Mutating a nanobody against a cyanobacterial protein phosphatase

Target, a protein phosphatase from Cyanophyceae (possibly a single domain): MLKHIQAVFRPSHSSKRTDRQGAIASLALDWILPQQLAVGPLPNPQNYSSLHQAGIQSVVSLCAPSEGIIPADIPQQFDHARFILPDSSYIFGLDPRQLRHIVHHIHTRIQRGQAVYVHCLAGVERSPTVCASYLCLHQGLDLWEAVAVVTRQHPIAMLTESQFRAIRTLMHNELASPSVSPSL

Starting nanobody: EVQLQASGGGFVQPGGSLRLSCAASGYTISTSAIGWFRQAPGKEREFVSAIRNLFEVETYYADSVKGRFTISRDNSKNTVYLQMNSLRAEDTATYYCAPVWLFNRNGFVGDSDYWGQGTQVTVSS

The predicted pose of the binder on its target:
């Protein structure tokens, strides 16, 4: 007999669970920019309510669905977009143009007054890289300042050399602006 | 198409003061670093001042204007201001504002996609 989905999705079950000495689990998000941009790990059914409580209105997923399943309610309840970025263990590098596109998507939501949550699987590499890129393009930080802010607000952040290079290339490509510093 | 429009220019004598305003509709100025630039006829555009507001307000000035100009932001009016005091003839230029990013630690670059027409400041006796 085919198992019915209702046994898996019983709404009367308590969402309470413990992951440390009896504490109720919550999504560990960190604010890079207060009330505008937050970073963290993959949300799950037991903790995604933290997104609402934090005032998040837009969710940006950077991991593939095969890396982890997000609650089906996220696309239904939030402005949700997915941009699959390579993790550090794969052979191809991060495309600076895709990085620019993701940052533009985020900025559009922040311009509308939405708070944005950017996540990958663990919140260590890909989502911090996107946040650092946003700080460079829209908050006027150089790359070292941006990484310092991200690391201070989100201490587990650890950008790879490939990710660092992608941001540097992104910023170099923006030099085509006509307001470039004086020659010589 | 969104542009950051500078206004408040005019004619003023040396030693006088003006306050410029940078405003936009359809762009929330508080979400970005904003800069002022100026261009005199026949000269290259030059950086004047910038403001960032991450956790605290940070302001930057070209050496030629330090101590005379003050940049500020009023988020409730969605406006950035440039207070210009002790004006000199060499401050005569068209003034523009735009979102900025930092090319290196010594250079802000304005996003020309957001330039408006600018505002003329003329300092003469």
């Amino acid at each position: 007999m085919l198992k019915h989905i209702q046994a898996v999705f019983r709404p009367s079950h308590s969402s309470k669970r413990t992951d440390r000495q009896g504490a109720i689990a919550s999504l560990a998000l960190d604010w890079i920019l207060p009330q505008q941009l937050a970073v963290g790990p993959l949300p799950n059914p037991q903790n995604y309510s933290s997104l609402h409580q934090a005032g998040i209105q837009s969710v940006v997923s950077l991991c593939a669905p095969s890396e982890g399943i997000i609650p089906a309610d996220i696309p239904q309840q939030f402005d949700h977009a997915r941009f699959i970025l390579p993790d550090s263990s794969y052979i191809f590098g991060l495309d600076p143009r895709q990085l620019r596109h993701i940052v533009h998507h985020i900025h559009t939501r922040i311009q509308r007054g939405q708070a944005v949550y950017v996540h990958c699987l663990a919140g260590v590499e890909r989502s911090p890289t996107v946040c650092a890129s946003y700080l460079c393009l829209h908050q006027g930080l150089d790359l070292w300042e941006a990484v310092a802010v991200v690391t201070r607000q989100h201490p587990i952040a650890m950008l790879t050399e490939s990710q660092f290079r992608a941001i540097r290339t992104l910023m170099h490509n923006e030099l085509a602006s006509p307001s470039v510093s004086p020659s010589l | 198409e969104v542009q950051l429009q500078a206004s408040g220019g005019g004619f003023v004598q040396p030693g006088g003061s003006l306050r410029l305003s940078c405003a936009a509709s359809g762009y929330t100025i508080s979400t970005s670093a904003i800069g002022w630039f100026r261009q005199a006829p026949g000269k290259e555009r030059e950086f004047v001042s910038a403001i960032r507001n991450l956790f605290e307000v940070e302001t930057y000035y070209a050496d030629s204007v330090k101590g005379r100009f003050t940049i500020s932001r009023d988020n409730s009016k969605n406006t950035v201001y440039l207070q210009m005091n002790s004006l000199r003839a060499e401050d005569t230029a068209t003034y523009y504002c735009a979102p900025v990013w930092l090319f290196n630690r010594n250079g802000f670059v304005g996003d020309s996609d957001y330039w408006g027409q600018g505002t003329q400041v003329t300092v003469s006796s």

Numbering is sequential along each chain and follows no antibody scheme. All structures and outcomes here were predicted, not measured.

The site was largely helical. The binder's CDR1 loop lay against target His107, Ile110, Gln111, His138 and Gln139. In CDR2, Arg52 formed a salt bridge with target Glu145, while Leu54 and Phe55 supplied hydrophobic packing. CDR3 reached target Asp142, Met171, Glu174 and Leu175. Each round mutated the incumbent, the best binder so far.

1. G26I and F103Y came together. Gly26 in CDR1 had grazed target Gln111, and Phe103 in CDR3 had rested on target Leu175. The variant was predicted to perform far worse than the incumbent. No reliable pose emerged. Bulk at 26 or a hydroxyl beside the leucine might have been responsible.

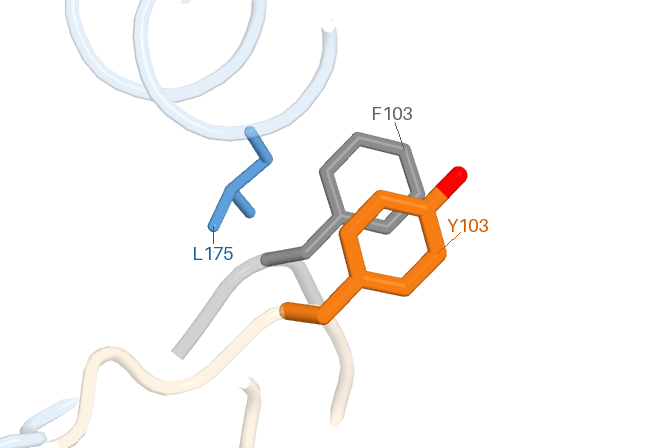
F103Y beside target Leu175, with the old side chain gray, the new one orange and the target blue. These views use one predicted model apiece and draw its polar contacts as dashes; the description keeps to bonds found in a majority of the models.

2. T31S was paired with R105H. Thr31 in CDR1 had touched target Ile110 and hydrogen-bonded to Gln111 and Gln139; Arg105 in CDR3 had no steady partner. The computed consequence was greatly weakened binding. The binder could not be placed confidently. Serine lacks a methyl group that may have suited target Ile110, though neither mutation was tested alone.

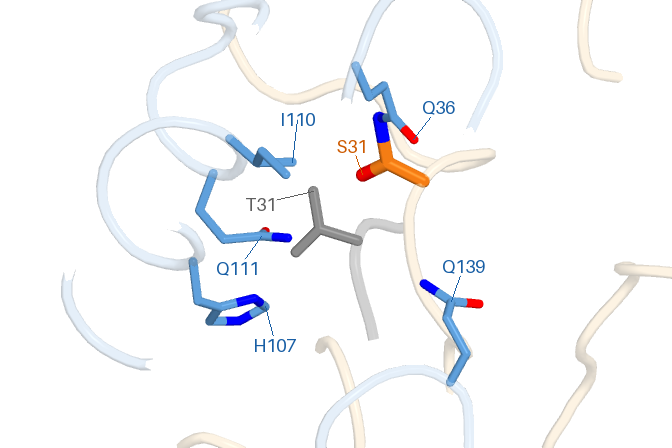
T31S near target Ile110, Gln111 and Gln139.

3. A33N accompanied W101K. Ala33 in CDR1 had shared a backbone hydrogen bond with target His138 and touched Gln139, while Trp101 in CDR3 had covered target Met171 and Glu174. Predicted binding trailed the incumbent's by far. With no dependable pose, crowding at 33 and lost hydrophobic surface at 101 were both plausible causes.

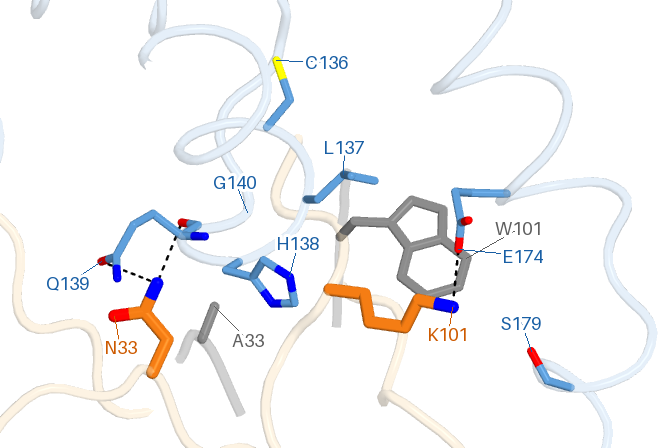
W101K and A33N near target His138, Gln139 and Glu174.

4. D111L replaced a CDR3 aspartate that had no lasting target contact. This form performed far worse than the incumbent in the prediction. It had no convincing pose, and the contacts did not explain why.

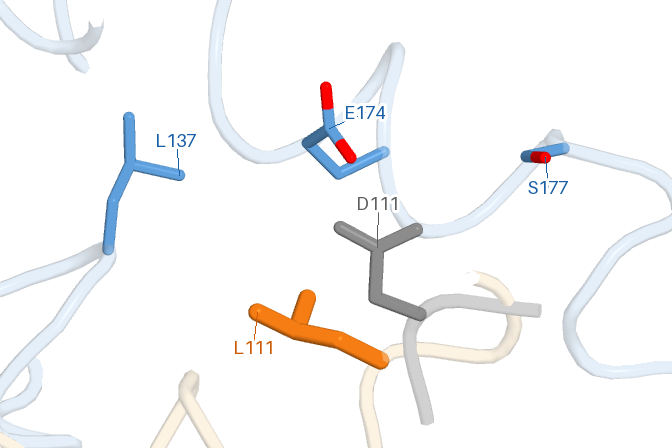
D111L near target Leu137, Glu174 and Ser177.

5. I29V shortened a CDR1 side chain with no steady target partner. The consequence was much weaker modelled binding. The pose was uncertain; perhaps Ile29 had braced its loop from within.

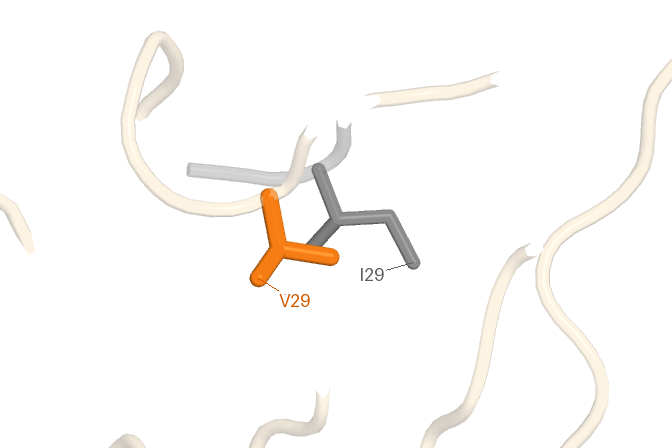
I29V, with no target residue close enough to draw.

6. W101F and F103P changed the CDR3 tryptophan on target Met171 and Glu174 and the phenylalanine on target Leu175. Predicted binding far surpassed the incumbent's, and both mutations were carried forward. The pose shifted: Phe101 kept the old partners and added target Leu137, Pro103 stayed on Leu175, and binder Phe108 reached target Gly140. Smaller rings and a stiffer backbone may have seated the loop better, but the credit belonged to the pair.

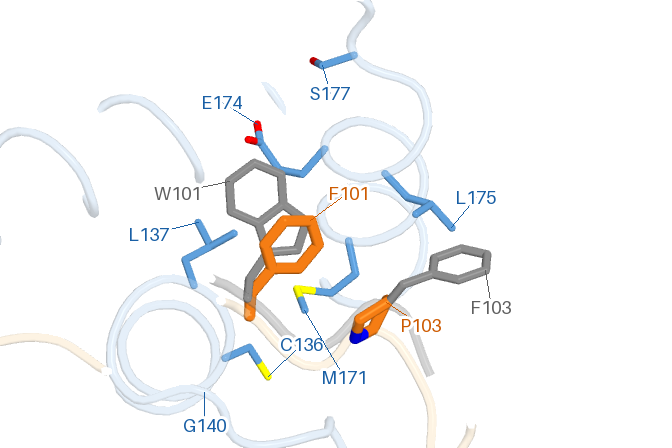
W101F and F103P among target Leu137, Met171, Glu174 and Leu175.

7. P103V replaced the proline lying on target Leu175. The valine form was predicted to perform far worse than the incumbent. No trustworthy pose remained. Since valine is also small and nonpolar, proline's ring shape or backbone restraint probably mattered.

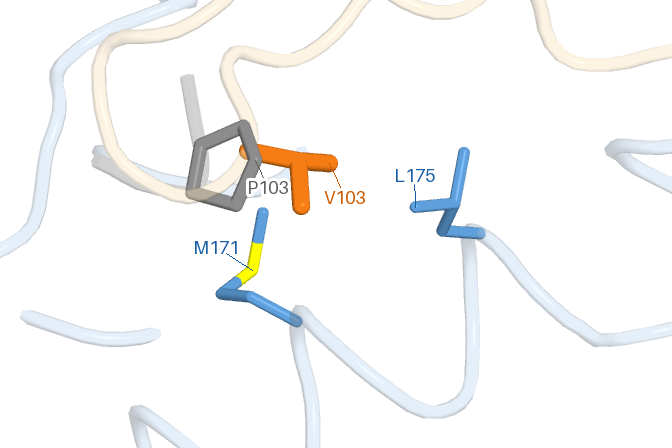
P103V beside target Met171 and Leu175.

8. D111L was tried on the current incumbent, where Asp111 still lacked a steady partner. The computed consequence was roughly preserved binding, and the mutation was not kept. Leu111 touched target Glu174, and binder Arg105 gained a salt bridge to target Asp142. Added contacts thus brought no clear benefit, and the contrast with round 4 suggested that tolerance depended on the rest of CDR3.

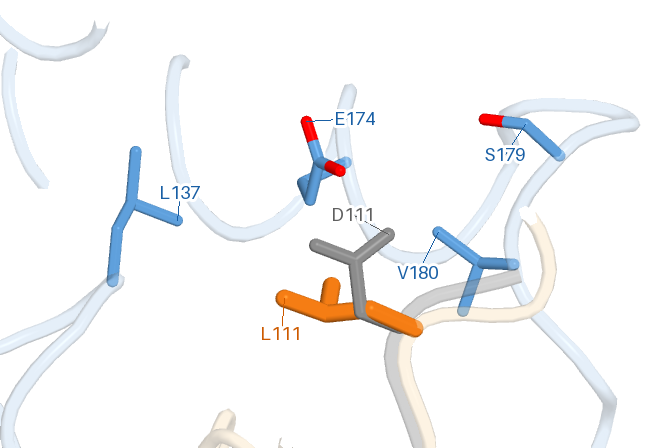
D111L near target Leu137, Glu174 and Val180.

9. F55P altered the CDR2 ring that lay against target Pro34, Val149 and Gln153. Modelled binding fell far behind the incumbent's. The variant had no reliable placement. Proline may have covered too little of this partly hydrophobic patch, or bent the loop.

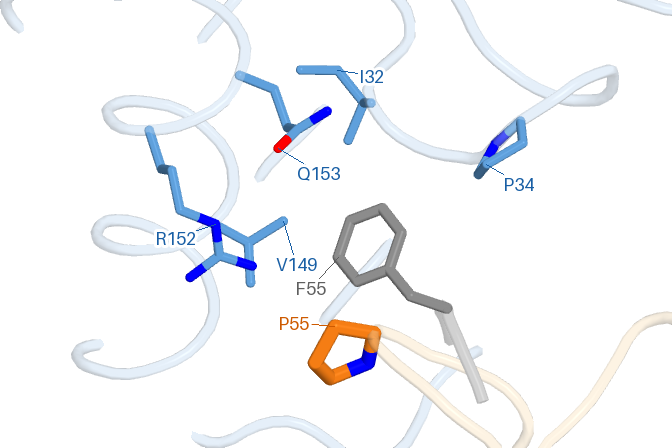
F55P laid onto the earlier design's pose, near target Pro34, Val149 and Gln153.

10. F55N came with F101Y. Phe55 had occupied that same patch, and Phe101 had contacted target Leu137, Met171 and Glu174. This form was computed to perform far worse than the incumbent. Its pose was unresolved. Both mutations put polar groups near nonpolar target side chains, and either could have been costly.

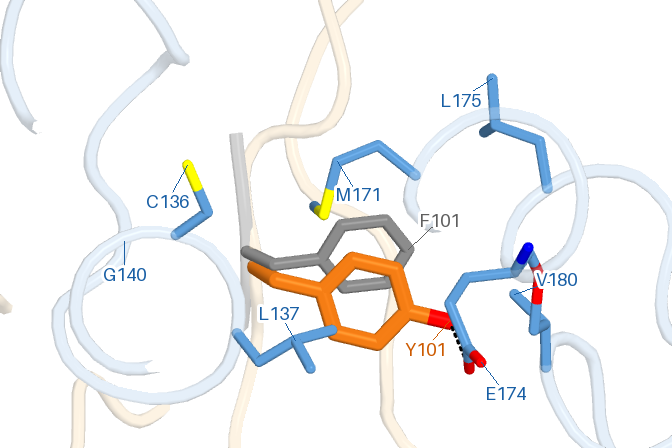
F101Y among target Leu137, Met171 and Glu174.

11. A33V enlarged the alanine that touched target Gln139 and bonded to the backbone of His138. The predicted consequence was sharply weakened binding. No firm pose was found. As with asparagine in round 3, the close approach of the two backbones may have left no room for a larger side chain.

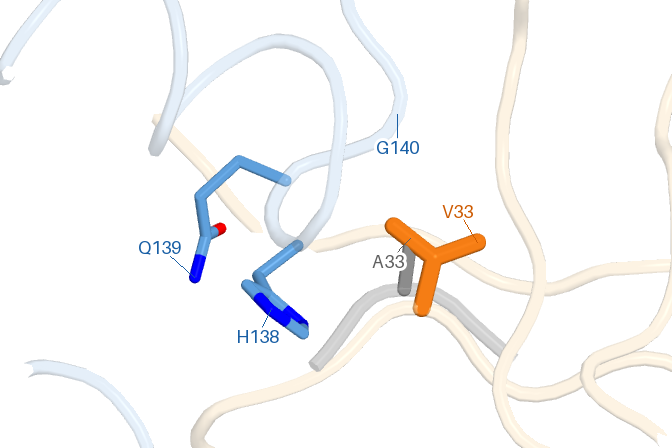
A33V beside target His138, Gln139 and Gly140.

12. Y27F removed the hydroxyl from a CDR1 tyrosine that hydrogen-bonded to target His107 and leaned on Gln111. Expected binding trailed the incumbent's by a wide margin. The complex could not be modelled confidently. Because the ring remained, the lost hydrogen bond was the likeliest cause.

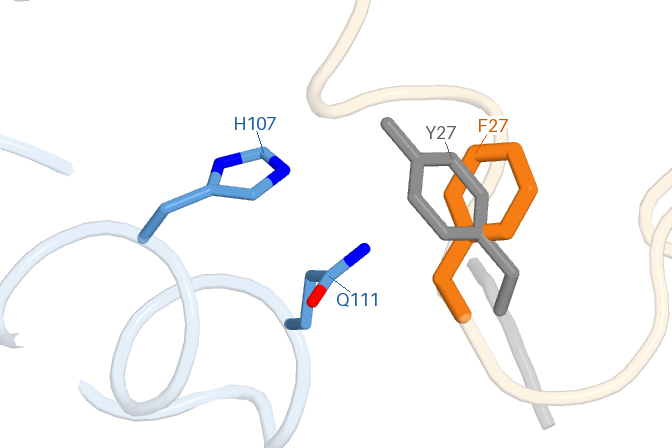
Y27F beside target His107 and Gln111.

13. F101V was combined with S112Y, both in CDR3. Phe101 had sat against target Leu137, Met171 and Glu174, and Ser112 against target Ser179. The variant was predicted to perform worse than the incumbent. Val101 only brushed target Leu137, Glu174 and Val180, while Tyr112 lay along target Ser179 to Ser181, with a backbone hydrogen bond to Ser179. Binder Tyr27 lost its bond to target His107, and binder Arg52 its packing on target Gly140. The new contacts probably failed to offset these losses, though the two mutations were not separated.

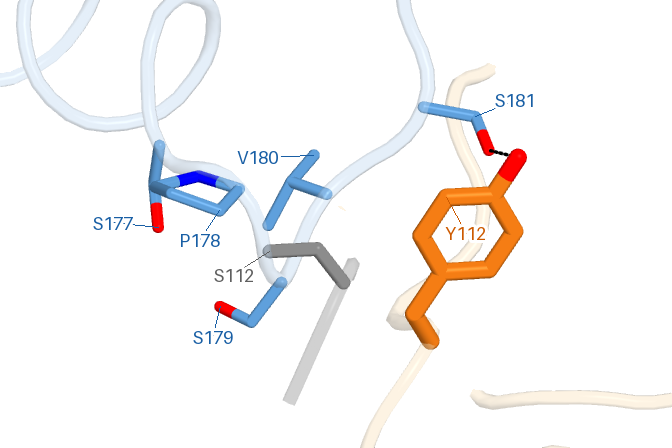
S112Y along target Ser179, Val180 and Ser181.

14. S32G removed a CDR1 side chain at a position that only skimmed target His107, Gln111, His138 and Gln139. The consequence was a large drop in computed binding. Gly32 still grazed the latter two, but the hydrogen bonds from binder Tyr27 and Ala33 to target His107 and His138 disappeared, and binder Phe101 left target Met171. Glycine's flexibility may have loosened a loop that positioned these contacts.

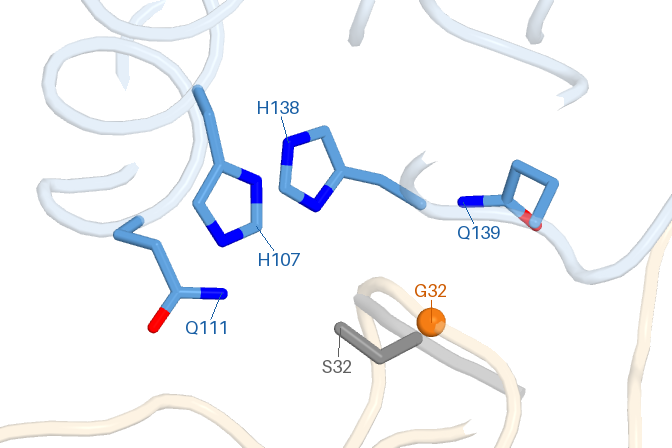
S32G near target His107, Gln111, His138 and Gln139.

15. I34M changed a CDR1 residue with no steady target contact. Predicted binding surpassed the incumbent's, and the mutation was carried forward. Met34 had no steady contact either, yet binder Pro103 gained target Met171, and binder Arg105 settled against target Asp142 in a salt bridge. Methionine may have repacked the nanobody's interior and so adjusted CDR3.

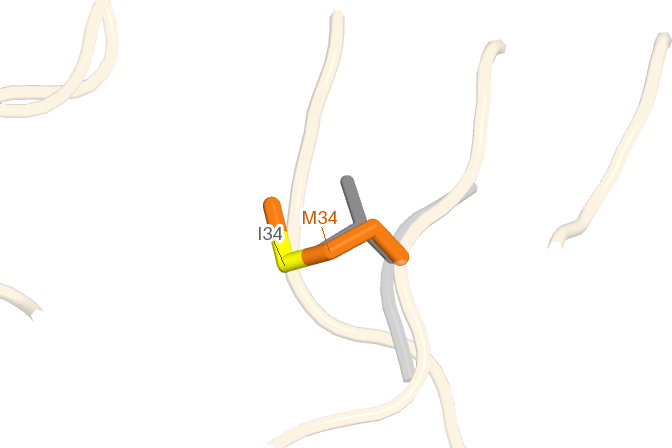
I34M, with no target residue close enough to draw.

16. G107P replaced a CDR3 glycine that had no regular target partner. In the model, this form performed far worse than the incumbent. Pro107 gained no partner, while binder Phe55 lost target Pro34 and binder Leu102 lost target Leu141 and Asp142. Proline probably forced a less suitable loop shape.

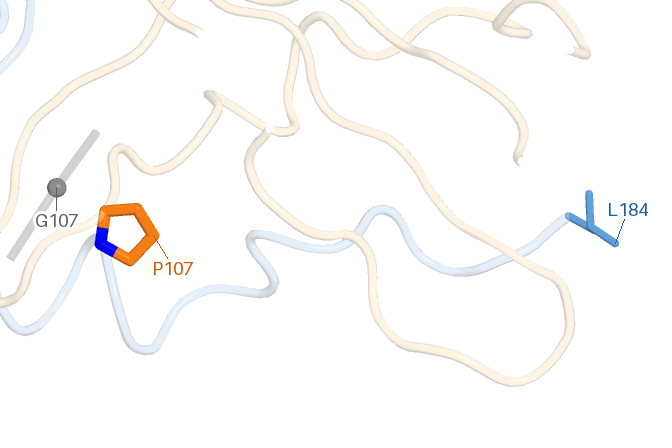
G107P near target Leu184.

17. F55I was paired with R105A. Phe55 had covered target Pro34, Val149 and Gln153, and Arg105 had formed the salt bridge with target Asp142. The predicted consequence was weakened binding. Ile55 touched target Val8 instead, and Ala105 had no steady contact. Losing the aromatic packing, the charge pair or both could have accounted for the decline.

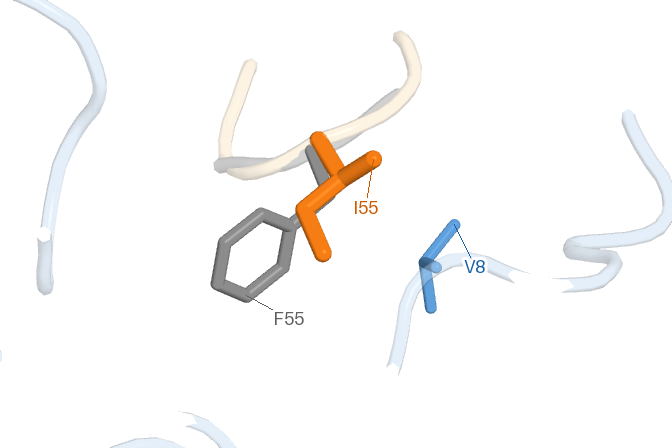
F55I near target Val8, with the old binder laid onto the new pose.

18. G107Y put an aromatic ring in place of the CDR3 glycine, which had no steady target contact. Computed binding trailed the incumbent's. Tyr107 just reached target Leu175, and binder Leu102 gained target Gly140, but binder Pro103 and Phe108 lost target Met171 and Gly140, respectively. Together with round 16, this suggested that the loop needed glycine's small size or backbone freedom.

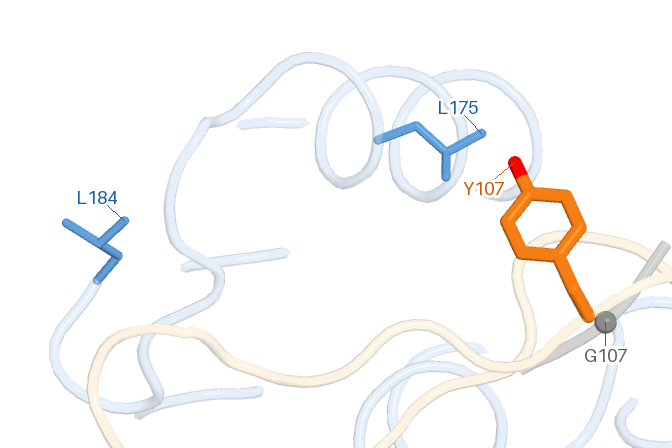
G107Y near target Leu175 and Leu184.

The best design overall came from round 15 and carried I34M, W101F and F103P. It was predicted to bind far better than the starting nanobody, with moderate confidence in the modelled interface.

Final nanobody: EVQLQASGGGFVQPGGSLRLSCAASGYTISTSAMGWFRQAPGKEREFVSAIRNLFEVETYYADSVKGRFTISRDNSKNTVYLQMNSLRAEDTATYYCAPVFLPNRNGFVGDSDYWGQGTQVTVSS

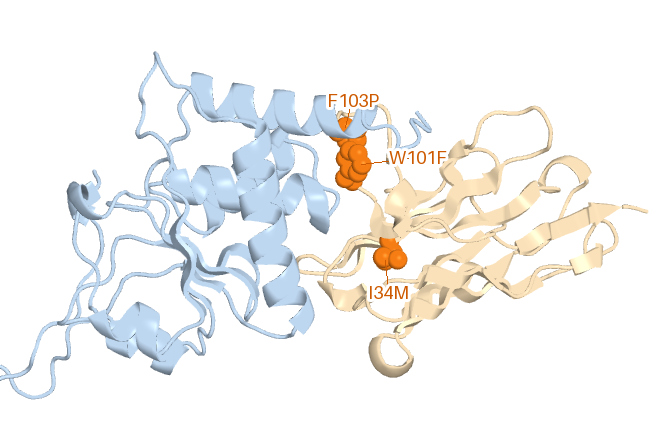
The whole final complex, with the target pale blue, the binder pale orange and the side chains that differ from the start as orange spheres.

For this target, the predictions favored a closely fitted, hydrogen-bonding CDR1: Tyr27 with its hydroxyl toward target His107, Thr28 and Thr31 at target Gln111, and a small Ala33 against the backbone of target His138. In CDR2 they favored aromatic Phe55 on target Pro34, Val149 and Gln153. Binder Arg52 and Leu54 also carried the interface, although neither was varied.

In CDR3 they favored the nonpolar pair Phe101 and Pro103 against target Leu137, Met171 and Leu175, and the best model placed the binder's positive Arg105 opposite target Asp142. Binder Ser32, Met34 and Gly107 were preferred despite little direct contact, as was Ile29 in the starting design, probably because they shaped the loops. The predictions argued against bulk at binder position 33, removing the hydroxyl at 27, and replacing Pro103 or Gly107. More tentatively, since most of those mutations came in pairs, they disfavored polar or nonaromatic replacements for Phe55 and Phe101.